The target was a DUF4440 domain-containing protein: MNGIETIARYEAALRDAMLANDVVTLSELIDDDLVFTAPDGQVLSKDDDLDAHRARLLRLHRLDIIETRSRRVGEMVVTVTKAELSGHFGSTPIDGQFAYTRLWRASGARWRVIAGHASRIG

The starting binder was a nanobody, numbered sequentially along its chain: EVQLVESGGGLVQPGGSLTLSCAASGFTFSSSKMAWYRQAPGKKRELVAAIIVYNYKKYMDSVKGRFTISRDNAKNSVYLQMNSLRAEDTAVYYCARLSLLRYEADSWGQGTLVTVSS

Structure prediction before any mutation:
């Protein structure tokens, strides 16, 4: 199975874990050295991301993947996932389309996100 | 140069209250994660409270409900309100900035002594 087909499954697993606030699964999919830039420009570490899910600061009712494009770059895969989001962050509603750029690195038999950025589309 | 200056320590009776302050300079305070640590004699320095991204607050179990961390970005300051103080809260309290990647202090203040005694 090539890396592109495999990474699409990882993107889907990440989506499911985010939607469910599944901290155990998120911890397995995210590298300890994660750097993630949220749409508001806030930079989150892995601990920050897991804590936000654990505290239910991010509460999504909808996270529908519209498309995922990917390209292998050396030992890594870059993905761009467009998705329709609905939910809240704290008391702030989230509605609309977003693009997630993620960098995935192979770690033994699995892949982990080491960097990412989310932007609102439109 | 990063500077963290604690104040507000002192002697207080059990059940009393104290507010610690930390004035910060030399870095972009509003985007930083901040914490209070303490070290009692003969013990390791331990995390007491942190204020992290989106003003989410974390506390060690033994201080939950008694201590409150807060920040004022306009004054570049972080605070620790300590209520219902107990003898075991006696320690030197340190203000710290947490690193970007982990909940680890990368900068420390000089500390302020809190003594809880009759």
């Amino acid at each position: 199975m090539n890396g592109i087909e495999t990474i699409a499954r990882y993107e889907a697993a990440l989506r499911d874990a985010m939607l469910a606030n599944d901290v155990v699964t998120l911890s397995e999919l995210i590298d300890d050295d994660l750097v993630f830039t949220a749409p508001d420009g806030q930079v989150l570490s892995k601990d920050d991301d897991l804590d936000a899910h654990r505290a239910r600061l991010l509460r999504l009712h909808r996270l529908d993947i519209i498309e995922t494009r990917s390209r292998r770059v050396g030992e890594m895969v870059v993905t761009v996932t467009k998705a329709e989001l609905s939910g809240h962050f704290g008391s702030t509603p989230i509605d609309g389309q977003f693009a997630y750029t993620r960098l995935w690195r192979a770690s033994g038999a699995r892949w982990r996100v080491i960097a990412g950025h989310a932007s609102r589309i439109g | 140069e990063v500077q963290l200056v604690e104040s507000g320590g002192g002697l207080v009776q059990p059940g009393g209250s104290l507010t610690l302050s930390c004035a910060a300079s030399g870095f972009t305070f509003s985007s930083s994660k901040m914490a209070w640590y303490r070290q009692a004699p003969g013990k390791k320095r331990e995390l007491v409270a942190a204020i992290i991204v989106y003003n989410y607050k974390k506390y060690m179990d033994s201080v939950k409900g008694r201590f409150t961390i807060s920040r004022d970005n306009a004054k570049n300051s972080v605070y620790l309100q300590m209520n219902s103080l107990r003898a075991e809260d006696t320690a030197v309290y340190y203000c710290a900035r947490l690193s970007l990647l982990r909940y680890e202090a990368d900068s420390w203040g000089q500390g302020t002594l809190v003594t809880v005694s009759s």

All structures and changes in binding were predicted by computation, and none was confirmed by measurement.

## Trial 1: Leu101His

Leu101His replaced a CDR3 leucine that only grazed the target's Asp33, Leu34, Val35 and Ser45. I'd call it neutral for predicted binding, so the starting design remained the current lead. The histidine rested against target Asp33 and hydrogen-bonded to its backbone, a gain perhaps offset by the cost of taking polar groups out of water.

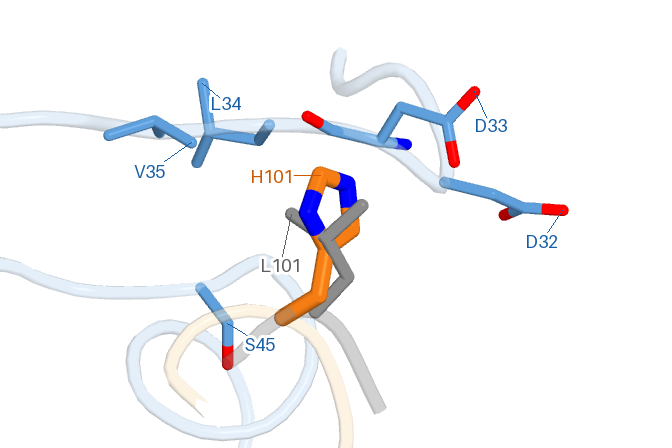
Leu101His is shown with the old side chain gray, the new one orange, and target residues, including Asp33, Val35 and Ser45, blue. Dashes in these pictures mark polar contacts in a single prediction; some don't hold up in repeat predictions, and the text doesn't count them.

## Trial 2: Tyr54Leu/Lys58Leu

In CDR2, Tyr54 hydrogen-bonded to target Asp40 and lay against Gln42 and Phe89, while Lys58 formed a salt bridge with target Asp51. Swapped into the current lead, Tyr54Leu/Lys58Leu impaired predicted binding and was dropped. Leu54 touched the target's Leu57, Phe89 and Gly90 and made a backbone hydrogen bond to Gln42, but Leu58 hardly reached Asp51. Losing either polar link to the aspartates could explain the decline.

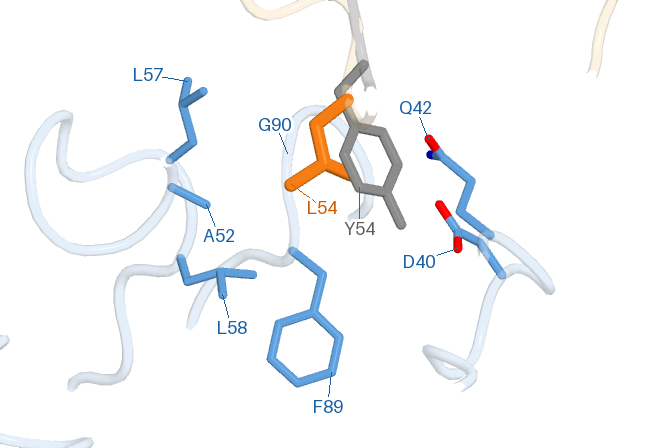
Tyr54Leu is shown with target Asp40, Gln42, Leu57, Phe89 and Gly90.

## Trial 3: Ile52Lys/Tyr103Lys

Ile52 in CDR2 only brushed target Asp48 and Asp51, whereas Tyr103 in CDR3 hydrogen-bonded to both and to the backbone of Asp47. The modelled interaction of Ile52Lys/Tyr103Lys roughly kept the strength of the current lead, which stayed in place. Lys52 formed salt bridges with all three aspartates and Lys103 with Asp47, but binder Arg102 lost its bridge to target Asp33. The new charge pairs may merely have repaid the lost bonds.

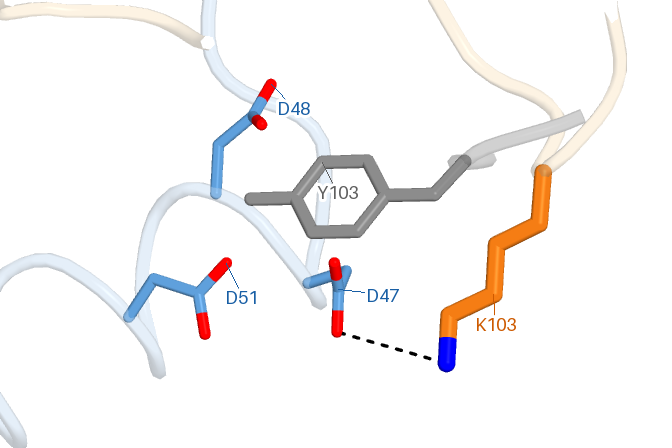
Tyr103Lys is shown beside target Asp47, Asp48 and Asp51.

## Trial 4: Leu100Gly/Leu101Ser

Leu100Gly/Leu101Ser shrank two CDR3 residues: Leu100, which leaned on target Val43, and the loosely engaged Leu101. On the prediction, I'd call this pair a heavy loser for binding, and it was discarded. The variant could not be placed reliably on the target. Removing hydrophobic surface and making the loop more flexible are both plausible causes.

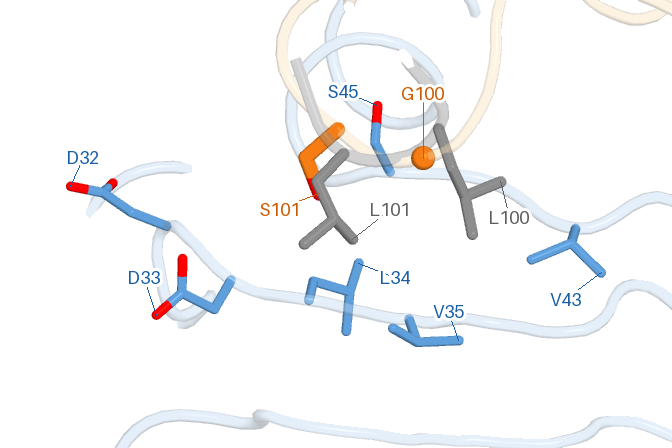
Leu100Gly/Leu101Ser is shown with target Asp33, Val35, Val43 and Ser45.

## Trial 5: Tyr56Leu/Tyr103Glu

Tyr56 in CDR2 lay against the target's Asp51, Ala55 and Leu57, and Tyr103 bonded to its helical aspartates, Asp47, Asp48 and Asp51. Introducing Tyr56Leu/Tyr103Glu did not appreciably alter computed binding, so the current lead stood. Leu56 preserved the old contacts, suggesting that an aromatic ring was unnecessary there. Glu103 lost the hydrogen bonds and put negative charge near target Asp51, while binder Ile52 settled against that aspartate. These contacts do not readily explain the tolerance.

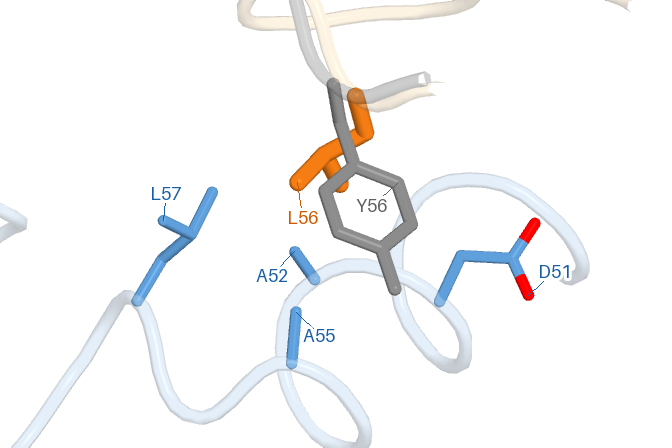
Tyr56Leu is shown with target Asp51, Ala52, Ala55 and Leu57.

## Trial 6: Leu100Phe

Leu100Phe enlarged the CDR3 side chain that touched target Val43. The variant's predicted interaction was about as strong as that of the current lead, and it was not adopted. Phe100 spread across the target's Val35, Val43, Leu44 and Ser45, and its backbone hydrogen-bonded to Ser45. The ring apparently fitted this largely hydrophobic patch, but broader contact alone brought no clear benefit.

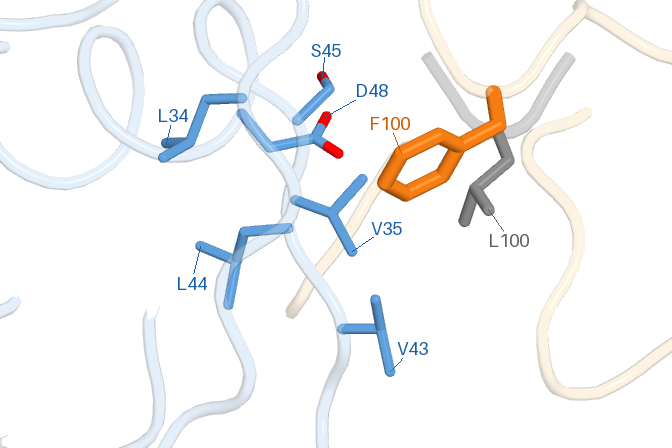
Leu100Phe is shown with target Val35, Val43, Leu44 and Ser45.

## Trial 7: Val53Ile/Lys58Glu

In CDR2, Val53 sat against target Gln42 and Asp48, and Lys58 paired with target Asp51 close to the like charge of target Arg54. I'd call Val53Ile/Lys58Glu a loser by a wide margin for predicted binding, and it was rejected. No dependable model of the complex emerged. Glutamate may have been repelled by Asp51 more than it was attracted to Arg54, or isoleucine may have crowded its site.

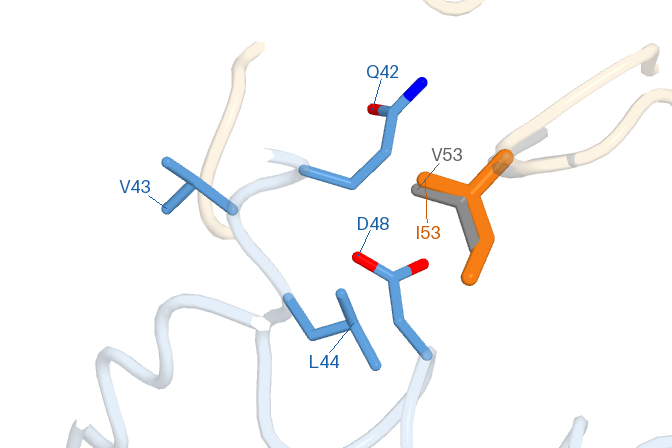
Val53Ile is shown with target Gln42, Val43, Leu44 and Asp48.

## Trial 8: Ile52Leu/Leu100Phe

Ile52Leu/Leu100Phe changed the CDR2 isoleucine that skimmed target Asp48 and Asp51 and the CDR3 leucine resting on target Val43. Swapped into the current lead, the pair boosted predicted binding and was carried forward. Phe100 covered the target's Val43, Leu44 and Ser45, again with the backbone hydrogen bond, while Leu52 scarcely met Asp51. Since Leu100Phe alone had been neutral, Ile52Leu seemed to matter in its company, although the contacts do not show why.

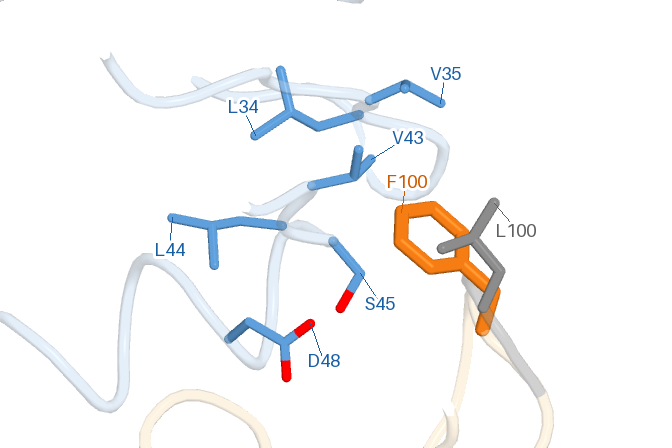
Leu100Phe is shown beside target Val43, Leu44, Ser45 and Asp48.

## Trial 9: Val53Tyr/Tyr56Ser

In CDR2, Val53 now nestled among target Gln42, Leu44 and Asp48, and Tyr56 touched target Asp51 and Ala55. The computed interaction of Val53Tyr/Tyr56Ser lost much of the strength of the current lead, which was retained. How the variant would sit on the target was uncertain. Tyrosine may have been too bulky for position 53, or serine too small to cover the target's helix.

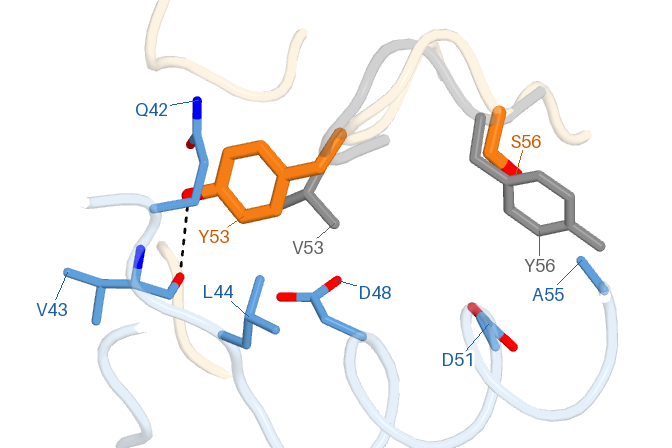
Val53Tyr/Tyr56Ser is shown with target Gln42, Leu44, Asp48, Asp51 and Ala55.

## Trial 10: Phe100Ser/Tyr103Arg

In CDR3, Phe100 covered the target from Val43 to Ser45, and Tyr103 bonded to the helical aspartates. I'd call Phe100Ser/Tyr103Arg a predicted loser for binding, and it was set aside. Arg103 formed salt bridges with target Asp48 and Asp51, but Ser100 kept only a glancing contact with Val43. Complementary charge probably could not make up for the missing ring.

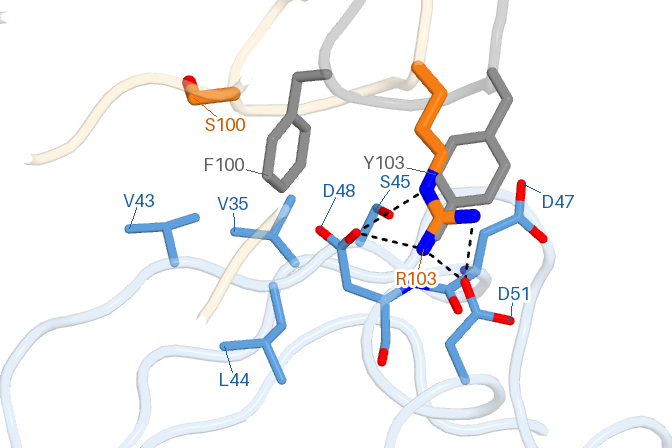
Phe100Ser/Tyr103Arg is shown with target Val43, Ser45, Asp47, Asp48 and Asp51.

## Trial 11: Leu52Phe/Tyr54Ala

In CDR2, Leu52 lay at the edge of target Asp51, while Tyr54 hydrogen-bonded to target Asp40 and touched Gln42, Leu44, Leu57 and Phe89. Placed in the current lead, Leu52Phe/Tyr54Ala severely impaired predicted binding and was not kept. No trustworthy bound arrangement was found. Alanine could hardly have replaced tyrosine's broad contacts, though crowding by Phe52 may also have contributed.

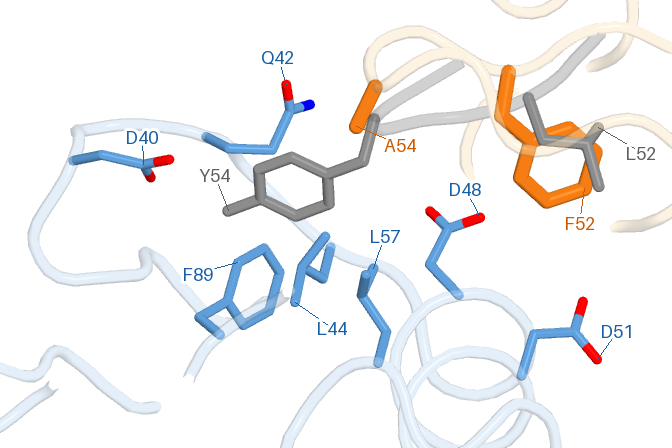
Leu52Phe/Tyr54Ala is overlaid on the earlier design's pose, with target Asp40, Gln42, Asp51 and Phe89.

## Trial 12: Phe100Gly

Phe100Gly removed the CDR3 ring lying over target Val43, Leu44 and Ser45. The modelled interaction was far weaker than that of the current lead, so phenylalanine stayed. Gly100 only skimmed target Ser45 and Asp48, and the binder's Leu101 and Tyr103 also lost contacts. This single replacement isolated position 100, suggesting that its side chain both covered the target and steadied the surrounding loop.

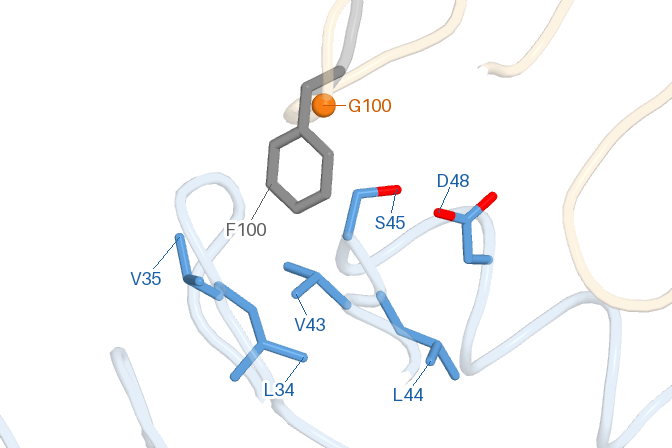
Phe100Gly is shown with target Val43, Leu44, Ser45 and Asp48.

## Trial 13: Ser31Asn/Tyr56Leu

Ser31 in CDR1 had no lasting contact with the target, and Tyr56 in CDR2 rested on target Asp51 and Ala55. I'd call Ser31Asn/Tyr56Leu a winner for predicted binding, and it became the current lead. Asn31 likewise found no steady partner, while Leu56 kept the tyrosine's contacts and added target Leu57. A better hydrophobic fit is plausible, but neither replacement was tried alone, so the credit belongs to the pair.

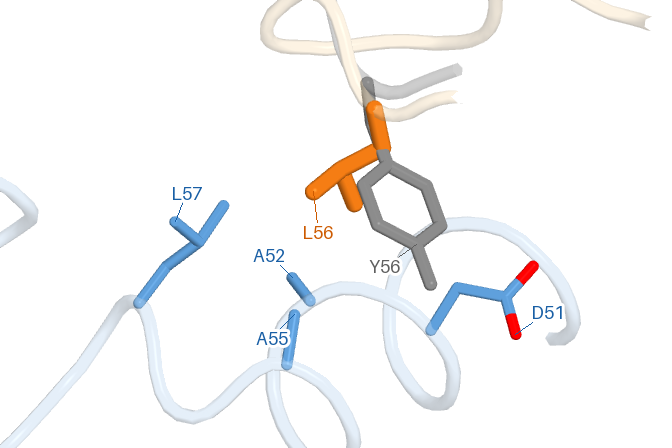
Tyr56Leu is shown beside target Asp51, Ala55 and Leu57.

## Trial 14: Leu101His

Leu101His returned in a CDR3 whose Leu101 now pressed against target Asp33. Swapped into the current lead, it improved computed binding and was carried forward. His101 kept the Asp33 contact. Nearby, binder Arg102 traded a hydrogen bond to the backbone of target Asp32 for one from its own backbone to Asp47, and Tyr103 gained one to the backbone of target Asp48. The loop may have settled differently among the accumulated replacements, a reason to retest a once-neutral change.

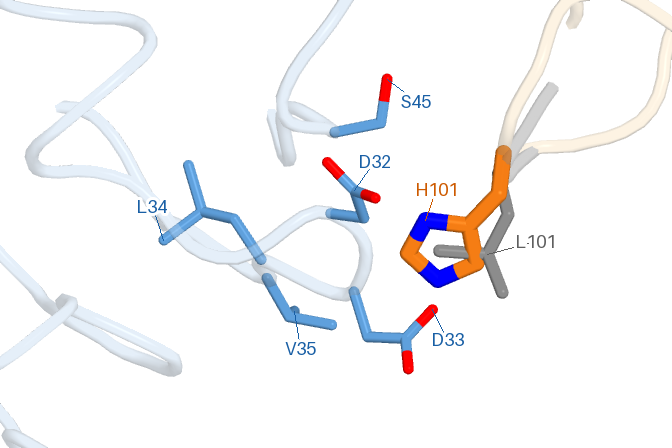
Leu101His is shown with target Asp32, Asp33, Leu34, Val35 and Ser45.

## Trial 15: Leu52Asn/Arg102Lys

Leu52 in CDR2 barely reached target Asp51, whereas Arg102 in CDR3 held a salt bridge to target Asp33 and a backbone hydrogen bond to Asp47. The predicted interaction of Leu52Asn/Arg102Lys fell far below that of the current lead, and the pair was dropped. Asn52 hydrogen-bonded to target Asp48 and CDR1 gained bonds to Gln42, but Lys102 had no stable partner, and binder Val53 and Phe100 both lost target Leu44. Lysine may have lacked arginine's reach, or Asn52 may have shifted the binder.

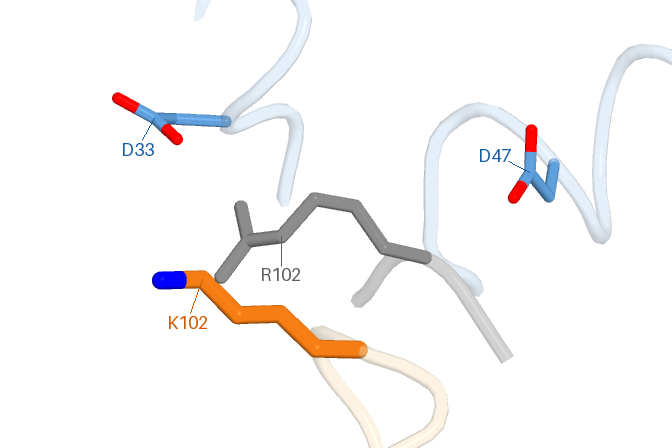
Arg102Lys is shown with target Asp33 and Asp47.

## Trial 16: Val53Asn/Tyr54Asn

Val53Asn/Tyr54Asn replaced CDR2 neighbours that both touched target Gln42 and Leu44, with Tyr54 also reaching Asp40, Leu57 and Phe89. I'd call it a severe loser for expected binding, leaving the current lead unchanged. Asn53 hydrogen-bonded to target Gln42 and the backbone of Val43, Asn54 touched only Leu57, and binder Arg102 lost its salt bridge. Small amides were probably poor substitutes for buried nonpolar surface.

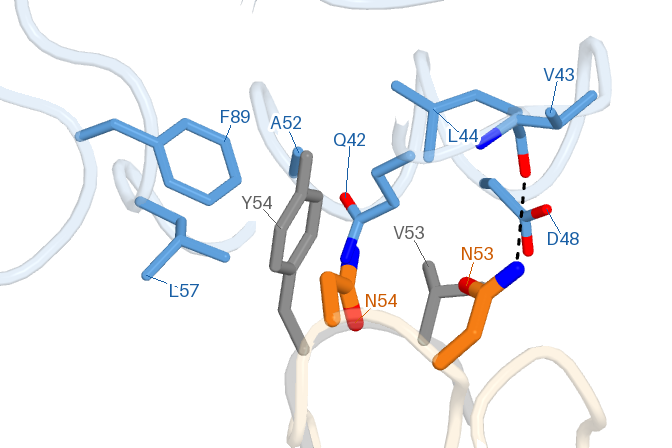
Val53Asn/Tyr54Asn is shown with target Gln42, Val43, Leu44, Leu57 and Phe89.

## Trial 17: Phe100Tyr/Arg102Asn

In CDR3, Phe100 lay across target Val35, Val43, Leu44 and Ser45, while Arg102 linked target Asp33 and Asp47. Introduced into the current lead, Phe100Tyr/Arg102Asn sharply reduced predicted binding and was rejected. Tyr100 kept most of the ring's contacts and added hydrogen bonds to the target's backbone, but Asn102 merely brushed Asp47. Losing the salt bridge is a likely cause, although burying tyrosine's hydroxyl may also have carried a cost.

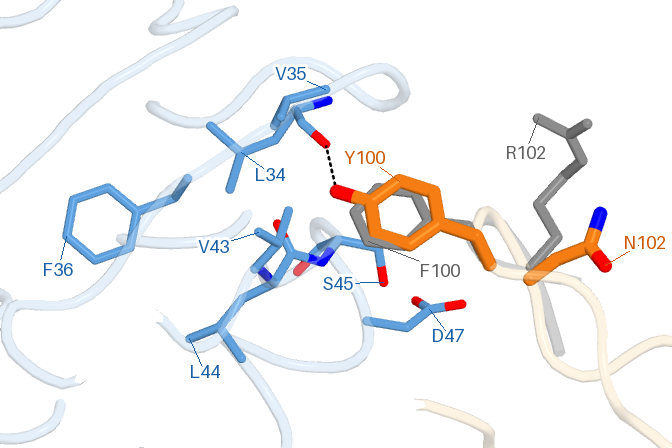
Phe100Tyr/Arg102Asn is shown with target Leu34, Val43, Leu44, Ser45 and Asp47.

## What the predictions favor

The best design came from trial 14, carried Ser31Asn/Ile52Leu/Tyr56Leu/Leu100Phe/Leu101His, and was predicted to bind far better than the start: EVQLVESGGGLVQPGGSLTLSCAASGFTFSNSKMAWYRQAPGKKRELVAAILVYNLKKYMDSVKGRFTISRDNAKNSVYLQMNSLRAEDTAVYYCARLSFHRYEADSWGQGTLVTVSS

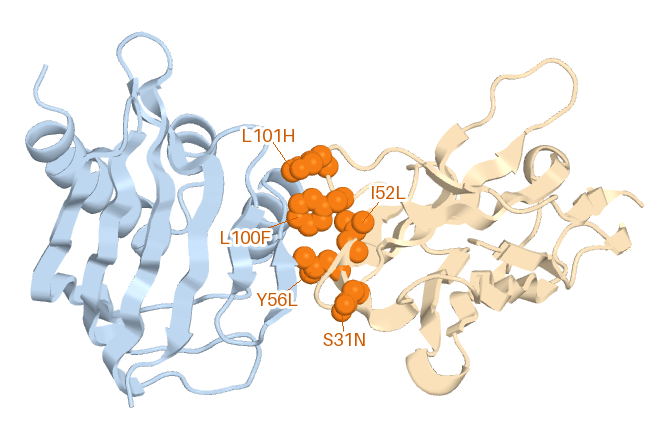
The final complex is shown with the target pale blue, the binder pale orange, and side chains that differ from the start as orange spheres.

The predictions favor a binder that covers this target's hydrophobic patches and meets the surrounding aspartates with positive charges or hydrogen-bond donors. The clearest preference is for a large hydrophobic side chain at binder position 100, such as phenylalanine over target Val43 and Leu44, accompanied by leucine at binder position 52. Paired replacements also point to a compact valine at 53, tyrosine at 54 and leucine at 56.

Among polar contacts, the favored design pairs binder Lys33, Lys58 and Arg102 with target Asp48, Asp51 and Asp33, respectively, though Lys33 was never varied. Binder His101 helped only once the other replacements were present, and Tyr103, despite its hydrogen bonds, was replaceable in some pairs.

The predictions argue against shrinking position 100 and, less directly, against enlarging Val53, making it polar, trimming Tyr54 or replacing Lys58 or Arg102. Extra hydrogen bonds and salt bridges did not rescue predicted binding when those anchors were lost.